# Mutating an antibody Fv against a Corynebacterium protein

The target was a muconolactone Delta-isomerase family protein from Corynebacterium.

Target sequence: MSTWLIRITIEFPAGIDPEVRADRLARVREQVQSWPCAAVWQVAGGLDLVAVVTADDPQLLLGGLPAGSWLDVSVEAMVGL

Starting Fv, with heavy (HC) and light (LC) chains each numbered sequentially: VH: EVQLQQSGPELVKPGASVKISCKASGYKFYLYRLNWVKQSPEKSLEWIGEMVPVNGQVTYNQNFKAKATLTVDQSSSTAYMQLKSLTSEDSAVYYCARPYGSLSYTSNLGFDVWGTGTTVTVSS VL: DIQMTQSPASLSASVGATVTITCRTSENVYGELAWYQQRQGKSPQLLVYAADSLEDGVPSRFSGSGSGTQYSLKINSLQSEDVARYYCQHVFDETFTFGGGTQLEIK

Computed backbone of the complex, before any changes:
Amino acid sequence: MSTWLIRITIEFPAGIDPEVRADRLARVREQVQSWPCAAVWQVAGGLDLVAVVTADDPQLLLGGLPAGSWLDVSVEAMVGL
Amino acid sequence: EVQLQQSGPELVKPGASVKISCKASGYKFYLYRLNWVKQSPEKSLEWIGEMVPVNGQVTYNQNFKAKATLTVDQSSSTAYMQLKSLTSEDSAVYYCARPYGSLSYTSNLGFDVWGTGTTVTVSS
Amino acid sequence: DIQMTQSPASLSASVGATVTITCRTSENVYGELAWYQQRQGKSPQLLVYAADSLEDGVPSRFSGSGSGTQYSLKINSLQSEDVARYYCQHVFDETFTFGGGTQLEIK
């Protein structure tokens, strides 16, 4: 099993309906909270999330995330020092 | 080069089933969502459903939930759509299509790669 | 369901003209809208994504615009190779509805 850094970037268009915004955030947070990981952080001052996960294939976790122009995900392998 | 190569034309009888293939090449198949679209003889486009190959998740348009079954074979990088209980209304060109960006770059959902199309003709 | 109303259903214009195709949505799709070109006998090809972003390799005479419930595809300096059927598609909340299409001809 390897350790991965997953970054989730969230940016909504200006004037988005508050109910749409809240629903999209809830869908992302619900999915990420289901991940078998140690912790998830929200980057202060924004909506972005950072998670550190241990998995053989982190892409299996990403398959459950909603898709859309407001959401980007990056995955980086982590090594210990 | 990224390609989605579909199986050839099908001439089938009413009540039969057909299975259409979509073979991906030039990219990491399991990292991308894959969609299916129907184009009627009147040229209207309808979204049928989306397959997420990495975990096997499928989302269907409700209008196609009883008609279509989406599957995948990751070892051959091939997606399949089975259409059952065929009627003349199922005569169409069917496309597979890949949205822009892998699961790690889902910045938009426009379909940037389309398959070659499979014509299904349901004869009376 | 978000309804998509694309207009006109067909149009005919001379080479060099500027044409505009419109797509109206029954509710706000927040710019999550794509445009496609389909030449006769070919698969659709993505022209515009995110309402106004041009896909790589698409000529700059094509442009997309709009927000809210109204979006447009504009073709400047119409060329004979632009004869095709054009579709809009919303991709809002992963419900992927297409407009009815617009057949473009050269007169």
């Amino acid at each position: 099993m390897s350790t991965w850094l997953i970054r989730i970037t969230i940016e909504f268009p200006a004037g988005i309906d508050p109910e749409v915004r809240a629903d999209r955030l809830a869908r992302v947070r619900e999915q990420v909270q289901s991940w078998p990981c140690a912790a998830v952080w929200q980057v202060a001052g924004g909506l972005d999330l950072v998670a550190v996960v241990t998995a053989d294939d982190p892409q299996l976790l990403l398959g459950g995330l909603p898709a859309g122009s407001w959401l980007d995900v990056s995955v980086e392998a982590m090594v210990g020092l | 080069e990224v390609q989605l190569q579909q199986s050839g034309p099908e001439l089938v009888k009413p009540g039969a089933s057909v299975k259409i293939s979509c073979k991906a090449s030039g990219y990491k198949f399991y990292l991308y969502r894959l969609n299916w679209v129907k184009q009627s003889p009147e040229k209207s486009l309808e979204w049928i459903g989306e397959m997420v190959p990495v975990n096997g998740q499928v989302t269907y348009n409700q209008n196609f939930k009883a008609k279509a079954t989406l599957t995948v074979d990751q070892s051959s990088s091939t997606a399949y759509m089975q259409l059952k209980s065929l009627t003349s209304e199922d005569s169409a060109v069917y496309y597979c299509a890949r949205p822009y960006g892998s699961l790690s770059y889902t910045s938009n959902l426009g379909f940037d790669v389309w398959g070659t199309g499979t014509t299904v003709t349901v004869s009376s | 369901d978000i309804q998509m109303t694309q207009s006109p259903a067909s149009l005919s214009a001379s080479v060099g003209a500027t044409v505009t195709i419109t797509c109206r949505t029954s509710e706000n799709v927040y710019g999550e809208l794509a445009w496609y070109q389909q030449r006769q006998g070919k698969s659709p090809q993505l022209l515009v994504y995110a309402a106004d972003s041009l896909e790589d390799g698409v000529p700059s005479r094509f442009s997309g615009s709009g927000s809210g419930t109204q979006y447009s595809l504009k073709i400047n300096s119409l060329q004979s190779e632009d004869v095709a059927r054009y579709y809009c598609q919303h991709v809002f909340d992963e419900t992927f509805t297409f407009g009815g299409g617009t057949q473009l001809e050269i007169k």

All structures and binding changes described here were computed predictions, not measurements.

## Round 1: HC R33W/L103Q

The pair HC R33W/L103Q, in CDR-H1 and CDR-H3, was predicted to bind worse than the starting design. HC Arg33 had hydrogen-bonded to the backbone of target Leu65, while HC Leu103 had grazed target Gln59, Leu62, Gly63 and Val73.

The mutant could not be placed reliably on the target. Tryptophan lacks arginine's flexible reach and glutamine is more polar than leucine, so either could have been responsible. The starting Fv remained the working design.

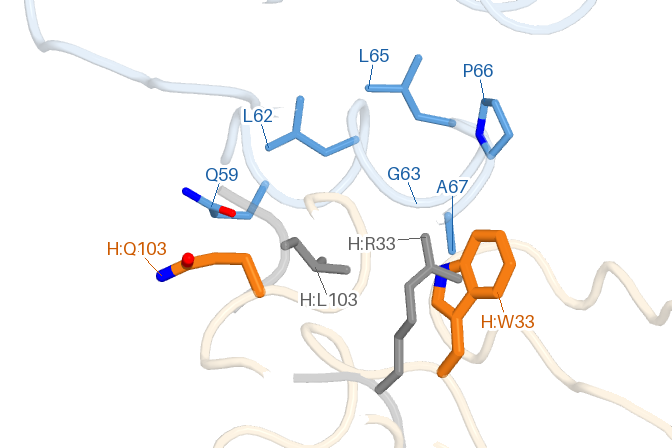
HC R33W/L103Q near target Gln59, Gly63 and Leu65, with old side chains in gray, new ones in orange and target residues in blue. Throughout, dashed lines are the polar contacts of just the one model drawn; some don't hold up in repeat predictions, and the text doesn't count them.

## Round 2: LC E94Q

LC E94Q, in CDR-L3, was expected to hurt binding and was dropped. LC Glu94 had formed a salt bridge with target Arg27, and had both rested against target Ala67 and hydrogen-bonded to its backbone.

Glutamine has nearly the same shape without the charge, which suggested that the pairing with target Arg27 mattered. The mutant's position was too uncertain to confirm this.

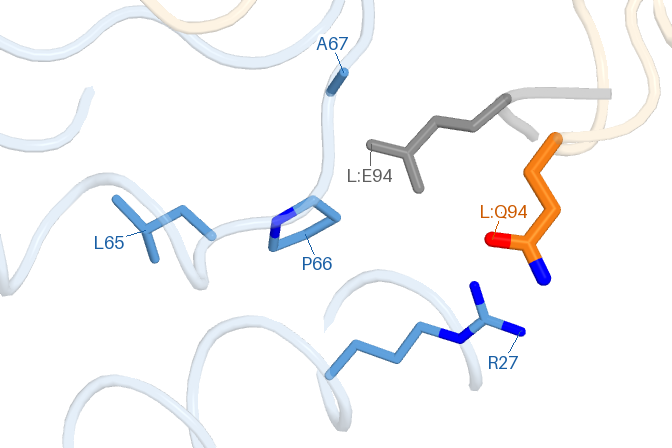
LC E94Q with target Arg27, Pro66 and Ala67.

## Round 3: HC L109G

With HC L109G, in CDR-H3, predicted binding stayed about the same. Neither leucine nor glycine made a consistent contact with the target, so removing the side chain apparently cost little in this design. The working design kept its leucine.

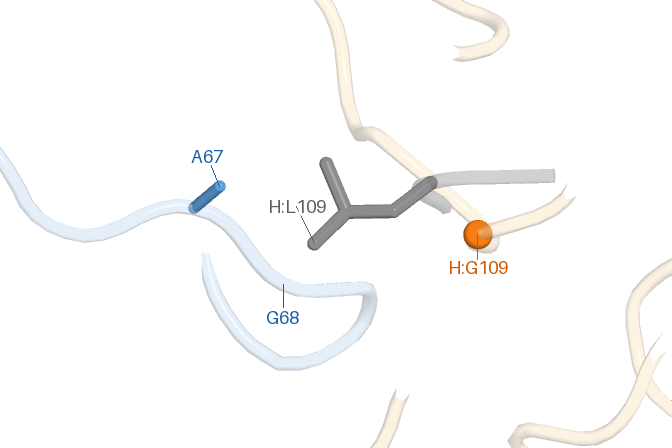
HC L109G with target Ala67 and Gly68.

## Round 4: LC V91H

The CDR-L3 mutation LC V91H greatly improved the modelled interface and entered the working design. Its own contacts did not explain why, since neither valine nor histidine engaged the target consistently.

The differences appeared in CDR-H3. HC Leu103 settled against target Gly63, HC Ser104 exchanged its hydrogen bond to target Gln59 for packing against target Val73, and HC Thr106 gained a hydrogen bond to the backbone of target Gly68. CDR-L3 usually lies beside CDR-H3, so the larger histidine may have nudged its neighboring loop into a better fit.

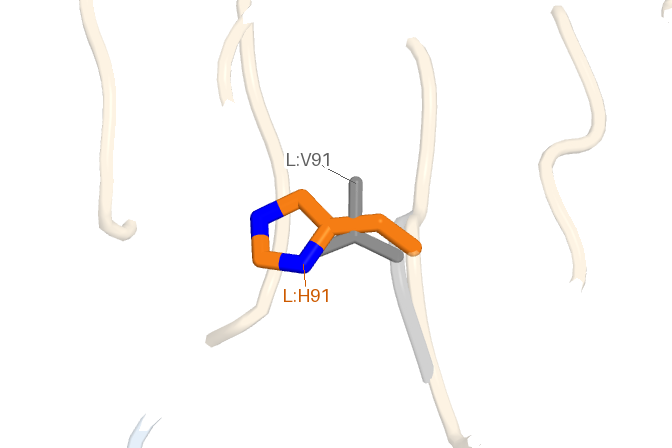
LC V91H, with no target residue close enough to be drawn.

## Round 5: LC F92Y

LC F92Y, at the next position in CDR-L3, was predicted to bind far worse and was discarded. LC Phe92 had made a hydrophobic contact with Val20, in a target helix, whereas the tyrosine variant gave no dependable bound structure.

Tyrosine adds only a hydroxyl. Such a group is costly to bury without a hydrogen-bond partner, which may have been the difficulty in this particular design.

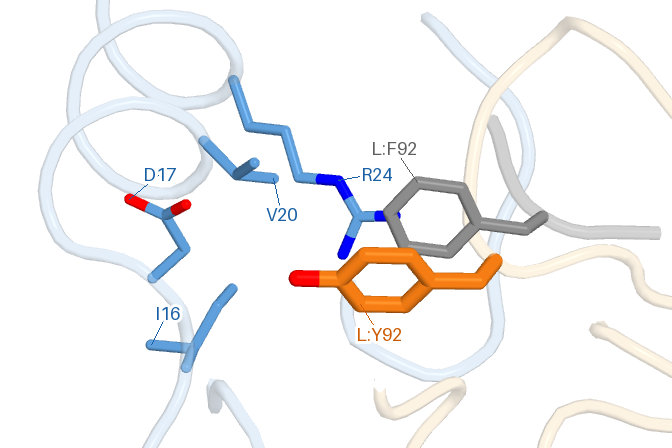
LC F92Y with target Ile16, Asp17, Val20 and Arg24.

## Round 6: HC L31S/T106P

HC L31S/T106P, in CDR-H1 and CDR-H3, left predicted binding essentially unchanged. HC Leu31 had leaned on target Gln59, which the shorter serine hardly reached. HC Thr106 had lain against target Ala67 and Gly68, hydrogen-bonded to the backbones of target Gly68 and Leu71, and bonded through its own backbone to target Asp72.

Proline, lacking both a hydroxyl and a backbone NH, instead packed against target Ala67, Leu71 and Asp72, with a backbone-to-backbone hydrogen bond to target Gly68. HC Ser107 and LC Glu32 picked up contacts with target Ser69, while HC Ser104 lost its packing against target Val73. Gains and losses may have cancelled, and neither mutation was kept.

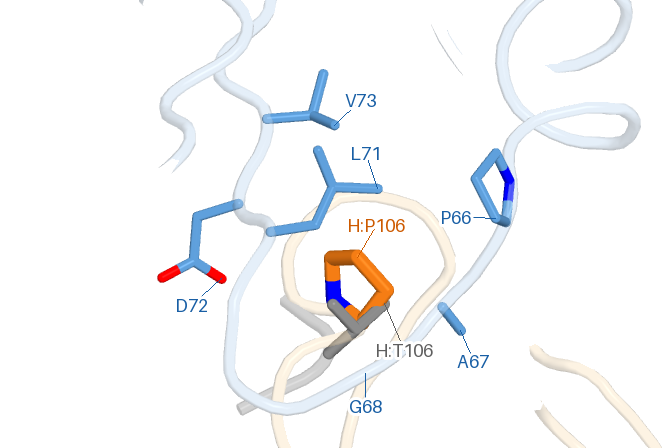
HC T106P with target Ala67, Gly68, Leu71 and Asp72.

## Round 7: LC F92Y/F96Q

Under LC F92Y/F96Q, both in CDR-L3, the modelled interface deteriorated sharply. LC Phe92 had rested on target Val20, while LC Phe96 had no persistent target contact. The mutant's contacts could not be assigned with confidence.

Because LC F92Y alone had already caused a large predicted loss, this round said little about glutamine at LC position 96. Both were dropped.

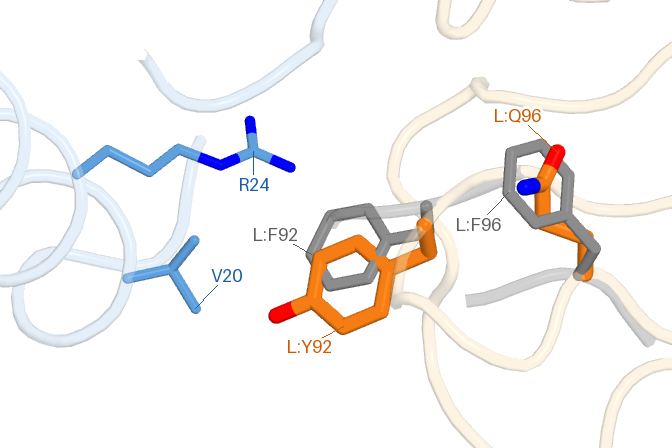
LC F92Y/F96Q with target Val20 and Arg24.

## Round 8: HC Q57L/LC F92Y

HC Q57L/LC F92Y, spanning CDR-H2 and CDR-L3, was expected to hurt badly. HC Gln57 had only brushed target Gly63 and Gly64, and no trustworthy complex emerged to show where leucine or tyrosine would sit. The more hydrophobic CDR-H2 residue evidently did not make up for altering the ring beside target Val20. The working design stayed as it was.

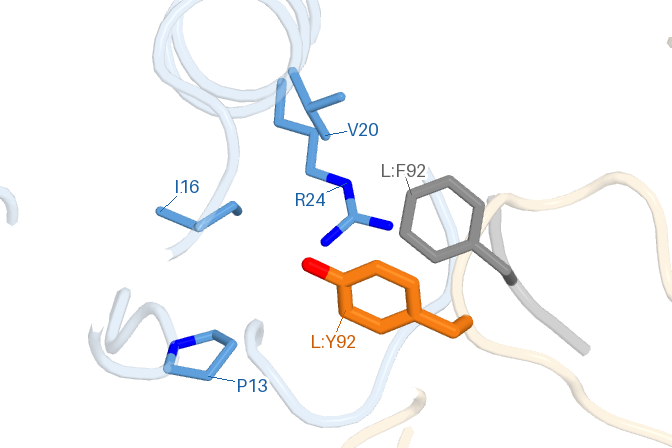
LC F92Y with target Pro13, Ile16, Val20 and Arg24.

## Round 9: HC L109R/LC F92Y

The combination HC L109R/LC F92Y was predicted to bind much worse and was set aside. In the working design, HC Leu109 now lay against target Ala67, so both mutations put more polar groups at hydrophobic contacts. Arginine seemed a poor partner for alanine's methyl group, but with no reliable structure and the tyrosine also present, its share of the loss was unknown.

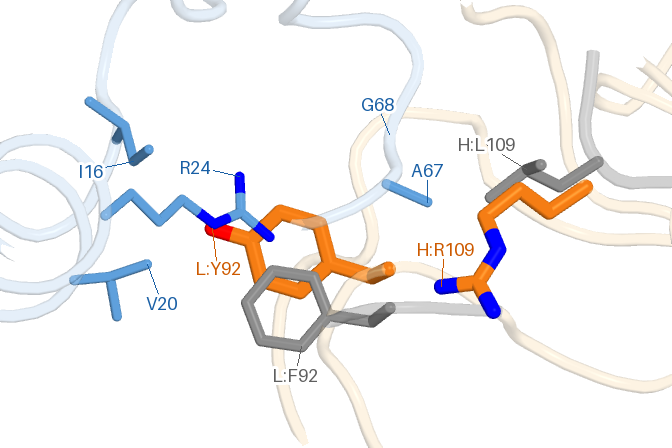
HC L109R/LC F92Y with target Val20, Arg24, Ala67 and Gly68.

## Round 10: HC Y30T/S107R

HC Y30T/S107R, in CDR-H1 and CDR-H3, was predicted to bind better, and both mutations joined the working design. HC Ser107 had only skimmed target Gly68, Ser69, Leu71 and Asp72. The longer, positive arginine formed a salt bridge with target Asp72, hydrogen-bonded to the backbone of target Ser69 and packed against both. LC Glu32 also gained a hydrogen bond to that serine's backbone.

Meanwhile, HC Thr30 retained little of the tyrosine's contact with target Gln59. Arginine therefore looked the likelier source of the gain, although neither mutation was tested alone.

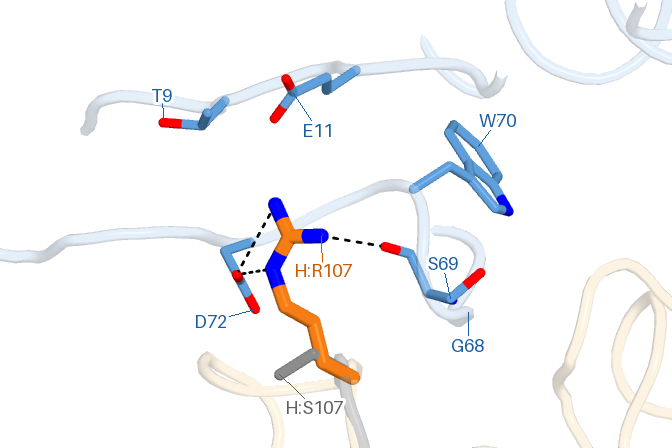
HC S107R with target Glu11, Ser69, Trp70 and Asp72.

## Round 11: HC L31S/LC F92Y

Adding HC L31S/LC F92Y made no appreciable difference to predicted binding, and neither was retained. LC Phe92 by now touched target Val20 and Arg24 only lightly, whereas tyrosine lay firmly against that arginine. HC Ser31 again loosened the contact with target Gln59.

Elsewhere, HC Tyr105 lost its packing against target Asp72, and target Ser69 lost its packing with HC Arg107 and its backbone hydrogen bond with LC Glu32. The tyrosine's new contact may have offset these losses.

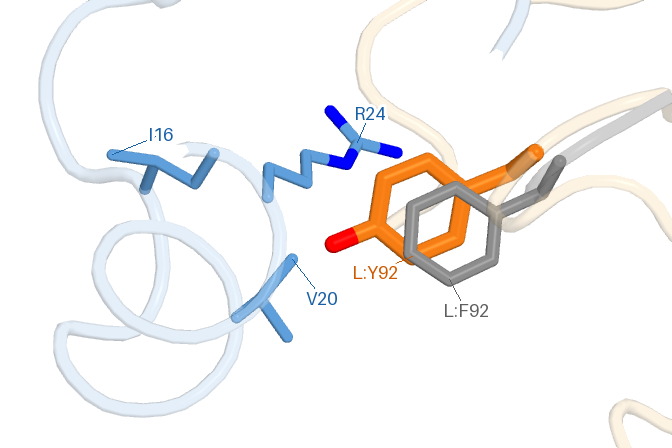
LC F92Y with target Ile16, Val20 and Arg24.

## Round 12: LC F92Y

When LC F92Y was made alone in this working design, the modelled interface deteriorated severely. The phenylalanine's light contacts with target Val20 and Arg24 gave way to a complex too uncertain to interpret, and the mutation was rejected.

Only HC L31S separated this variant from the previous one. The contacts did not explain why a change on the other chain made tyrosine tolerable.

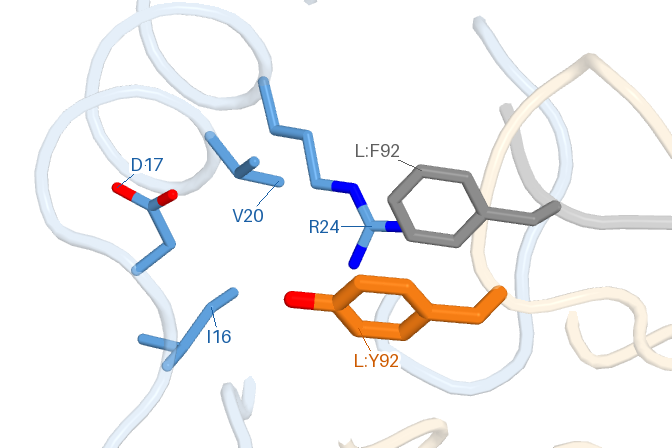
LC F92Y alongside target Ile16, Asp17, Val20 and Arg24.

## Round 13: HC L109R/LC F92Y

HC L109R/LC F92Y, repeated in the updated working design, was expected to hurt substantially and was not kept. This time the contacts could be read. HC Arg109 rested on target Ala67 as leucine had, and LC Tyr92 just grazed target Arg24.

However, LC Glu32 and LC Glu94 lost their hydrogen bonds to the backbones of target Ser69 and Ala67, respectively. The pair may thus have disturbed how the light chain met this target loop.

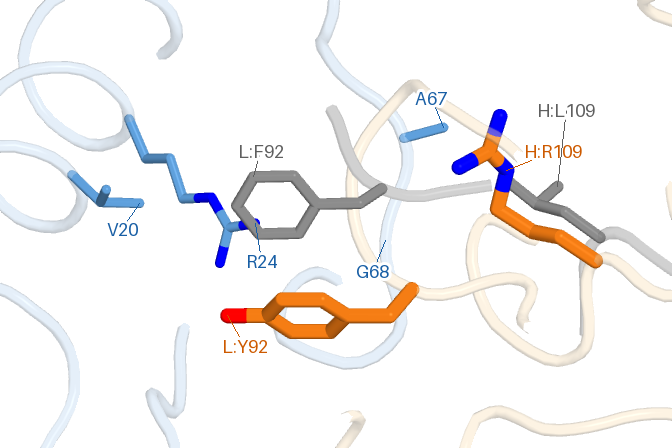
HC L109R/LC F92Y alongside target Val20, Arg24, Ala67 and Gly68.

## Round 14: HC T106P/L109R

The CDR-H3 double mutant HC T106P/L109R was predicted to bind far worse. Proline packed against target Leu71 and Asp72 but made none of the threonine's hydrogen bonds. Arginine did not maintain the leucine's contact with target Ala67, and LC Glu94 lost its bond to that residue's backbone.

Proline had been tolerated in round 6, which cast suspicion on arginine, but that had been a different background with a different partner. Both mutations were discarded.

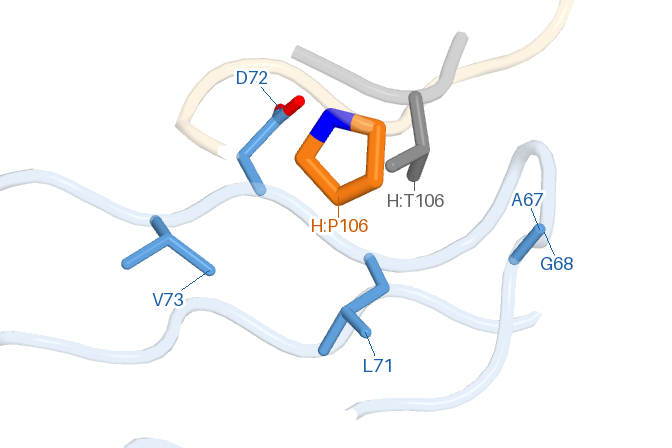
HC T106P with target Ala67, Gly68, Leu71, Asp72 and Val73.

## Round 15: HC R33E

After the CDR-H1 charge reversal HC R33E, the modelled interface deteriorated greatly. HC Arg33 had hydrogen-bonded to the backbone of target Leu65, and the glutamate variant found no convincing placement.

Arginine can donate hydrogen bonds to a backbone carbonyl, which charged glutamate cannot. A need for a long, positive donor would also fit the tryptophan result in round 1. Arginine stayed.

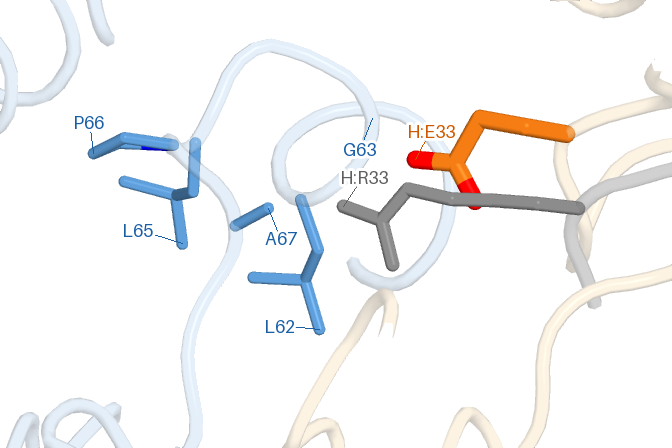
HC R33E with target Leu62, Gly63, Leu65 and Pro66.

## Round 16: HC Y105H/LC D93N

HC Y105H/LC D93N, in CDR-H3 and CDR-L3, was expected to hurt and was not adopted. Histidine preserved the tyrosine's packing against target Asp72. Asparagine removed a like-charge approach to target Asp23, but reduced the salt bridge with target Arg24 to a hydrogen bond.

HC Thr106 traded its bond to target Gly68 for new contacts with target Trp70 and Leu71, and HC Arg107 lost its hold on target Ser69. The salt bridge may have been worth more than the relieved repulsion, though the two mutations' effects could not be separated.

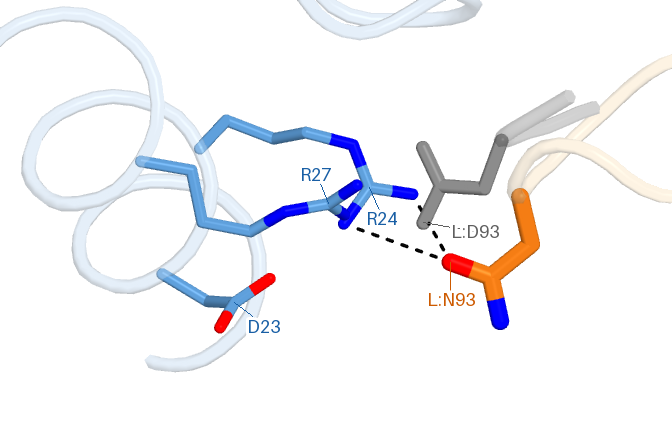
LC D93N with target Asp23, Arg24 and Arg27.

## The best design

The best design came from round 10 and carried LC V91H and HC Y30T/S107R. It was predicted to bind far better than the start, with moderate confidence in its modelled interface.

Its sequence: VH: EVQLQQSGPELVKPGASVKISCKASGYKFTLYRLNWVKQSPEKSLEWIGEMVPVNGQVTYNQNFKAKATLTVDQSSSTAYMQLKSLTSEDSAVYYCARPYGSLSYTRNLGFDVWGTGTTVTVSS VL: DIQMTQSPASLSASVGATVTITCRTSENVYGELAWYQQRQGKSPQLLVYAADSLEDGVPSRFSGSGSGTQYSLKINSLQSEDVARYYCQHHFDETFTFGGGTQLEIK

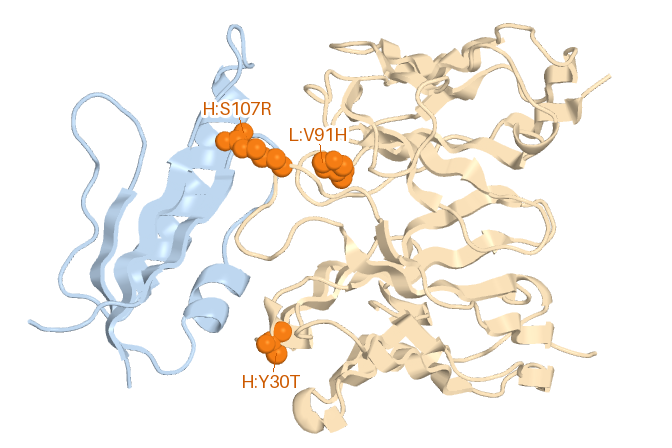
The whole final complex, with the target in pale blue, the binder in pale orange and the side chains changed by LC V91H and HC Y30T/S107R as orange spheres.

## What this target wants from a binder

The predictions favored a CDR-H3 lying along target Leu62 to Val73, with hydrophobic HC Leu103 and Leu109, an aromatic ring at HC Tyr105, hydrogen bonding from HC Ser104 and Thr106, and a long, positive HC Arg107 facing target Asp72. LC His91 appeared to support this loop indirectly. Nearby, HC Arg33 supplied a donor for the target Leu65 backbone, while nonpolar HC Leu31, Val52 and Val54 covered target Gln59, Leu60 and Gly63.

On the light chain, the favored design offered acidic side chains to the target's helical arginines: LC Glu32 and Asp93 for target Arg24, and LC Glu94 for target Arg27. Aromatic LC Tyr30 rested on target Pro13 and Ile16.

The predictions argued against replacing HC Arg33 or neutralizing LC Glu94, and against LC F92Y, which was tolerated only alongside HC L31S. HC L109R and LC D93N also looked risky, although each was only tried with another mutation.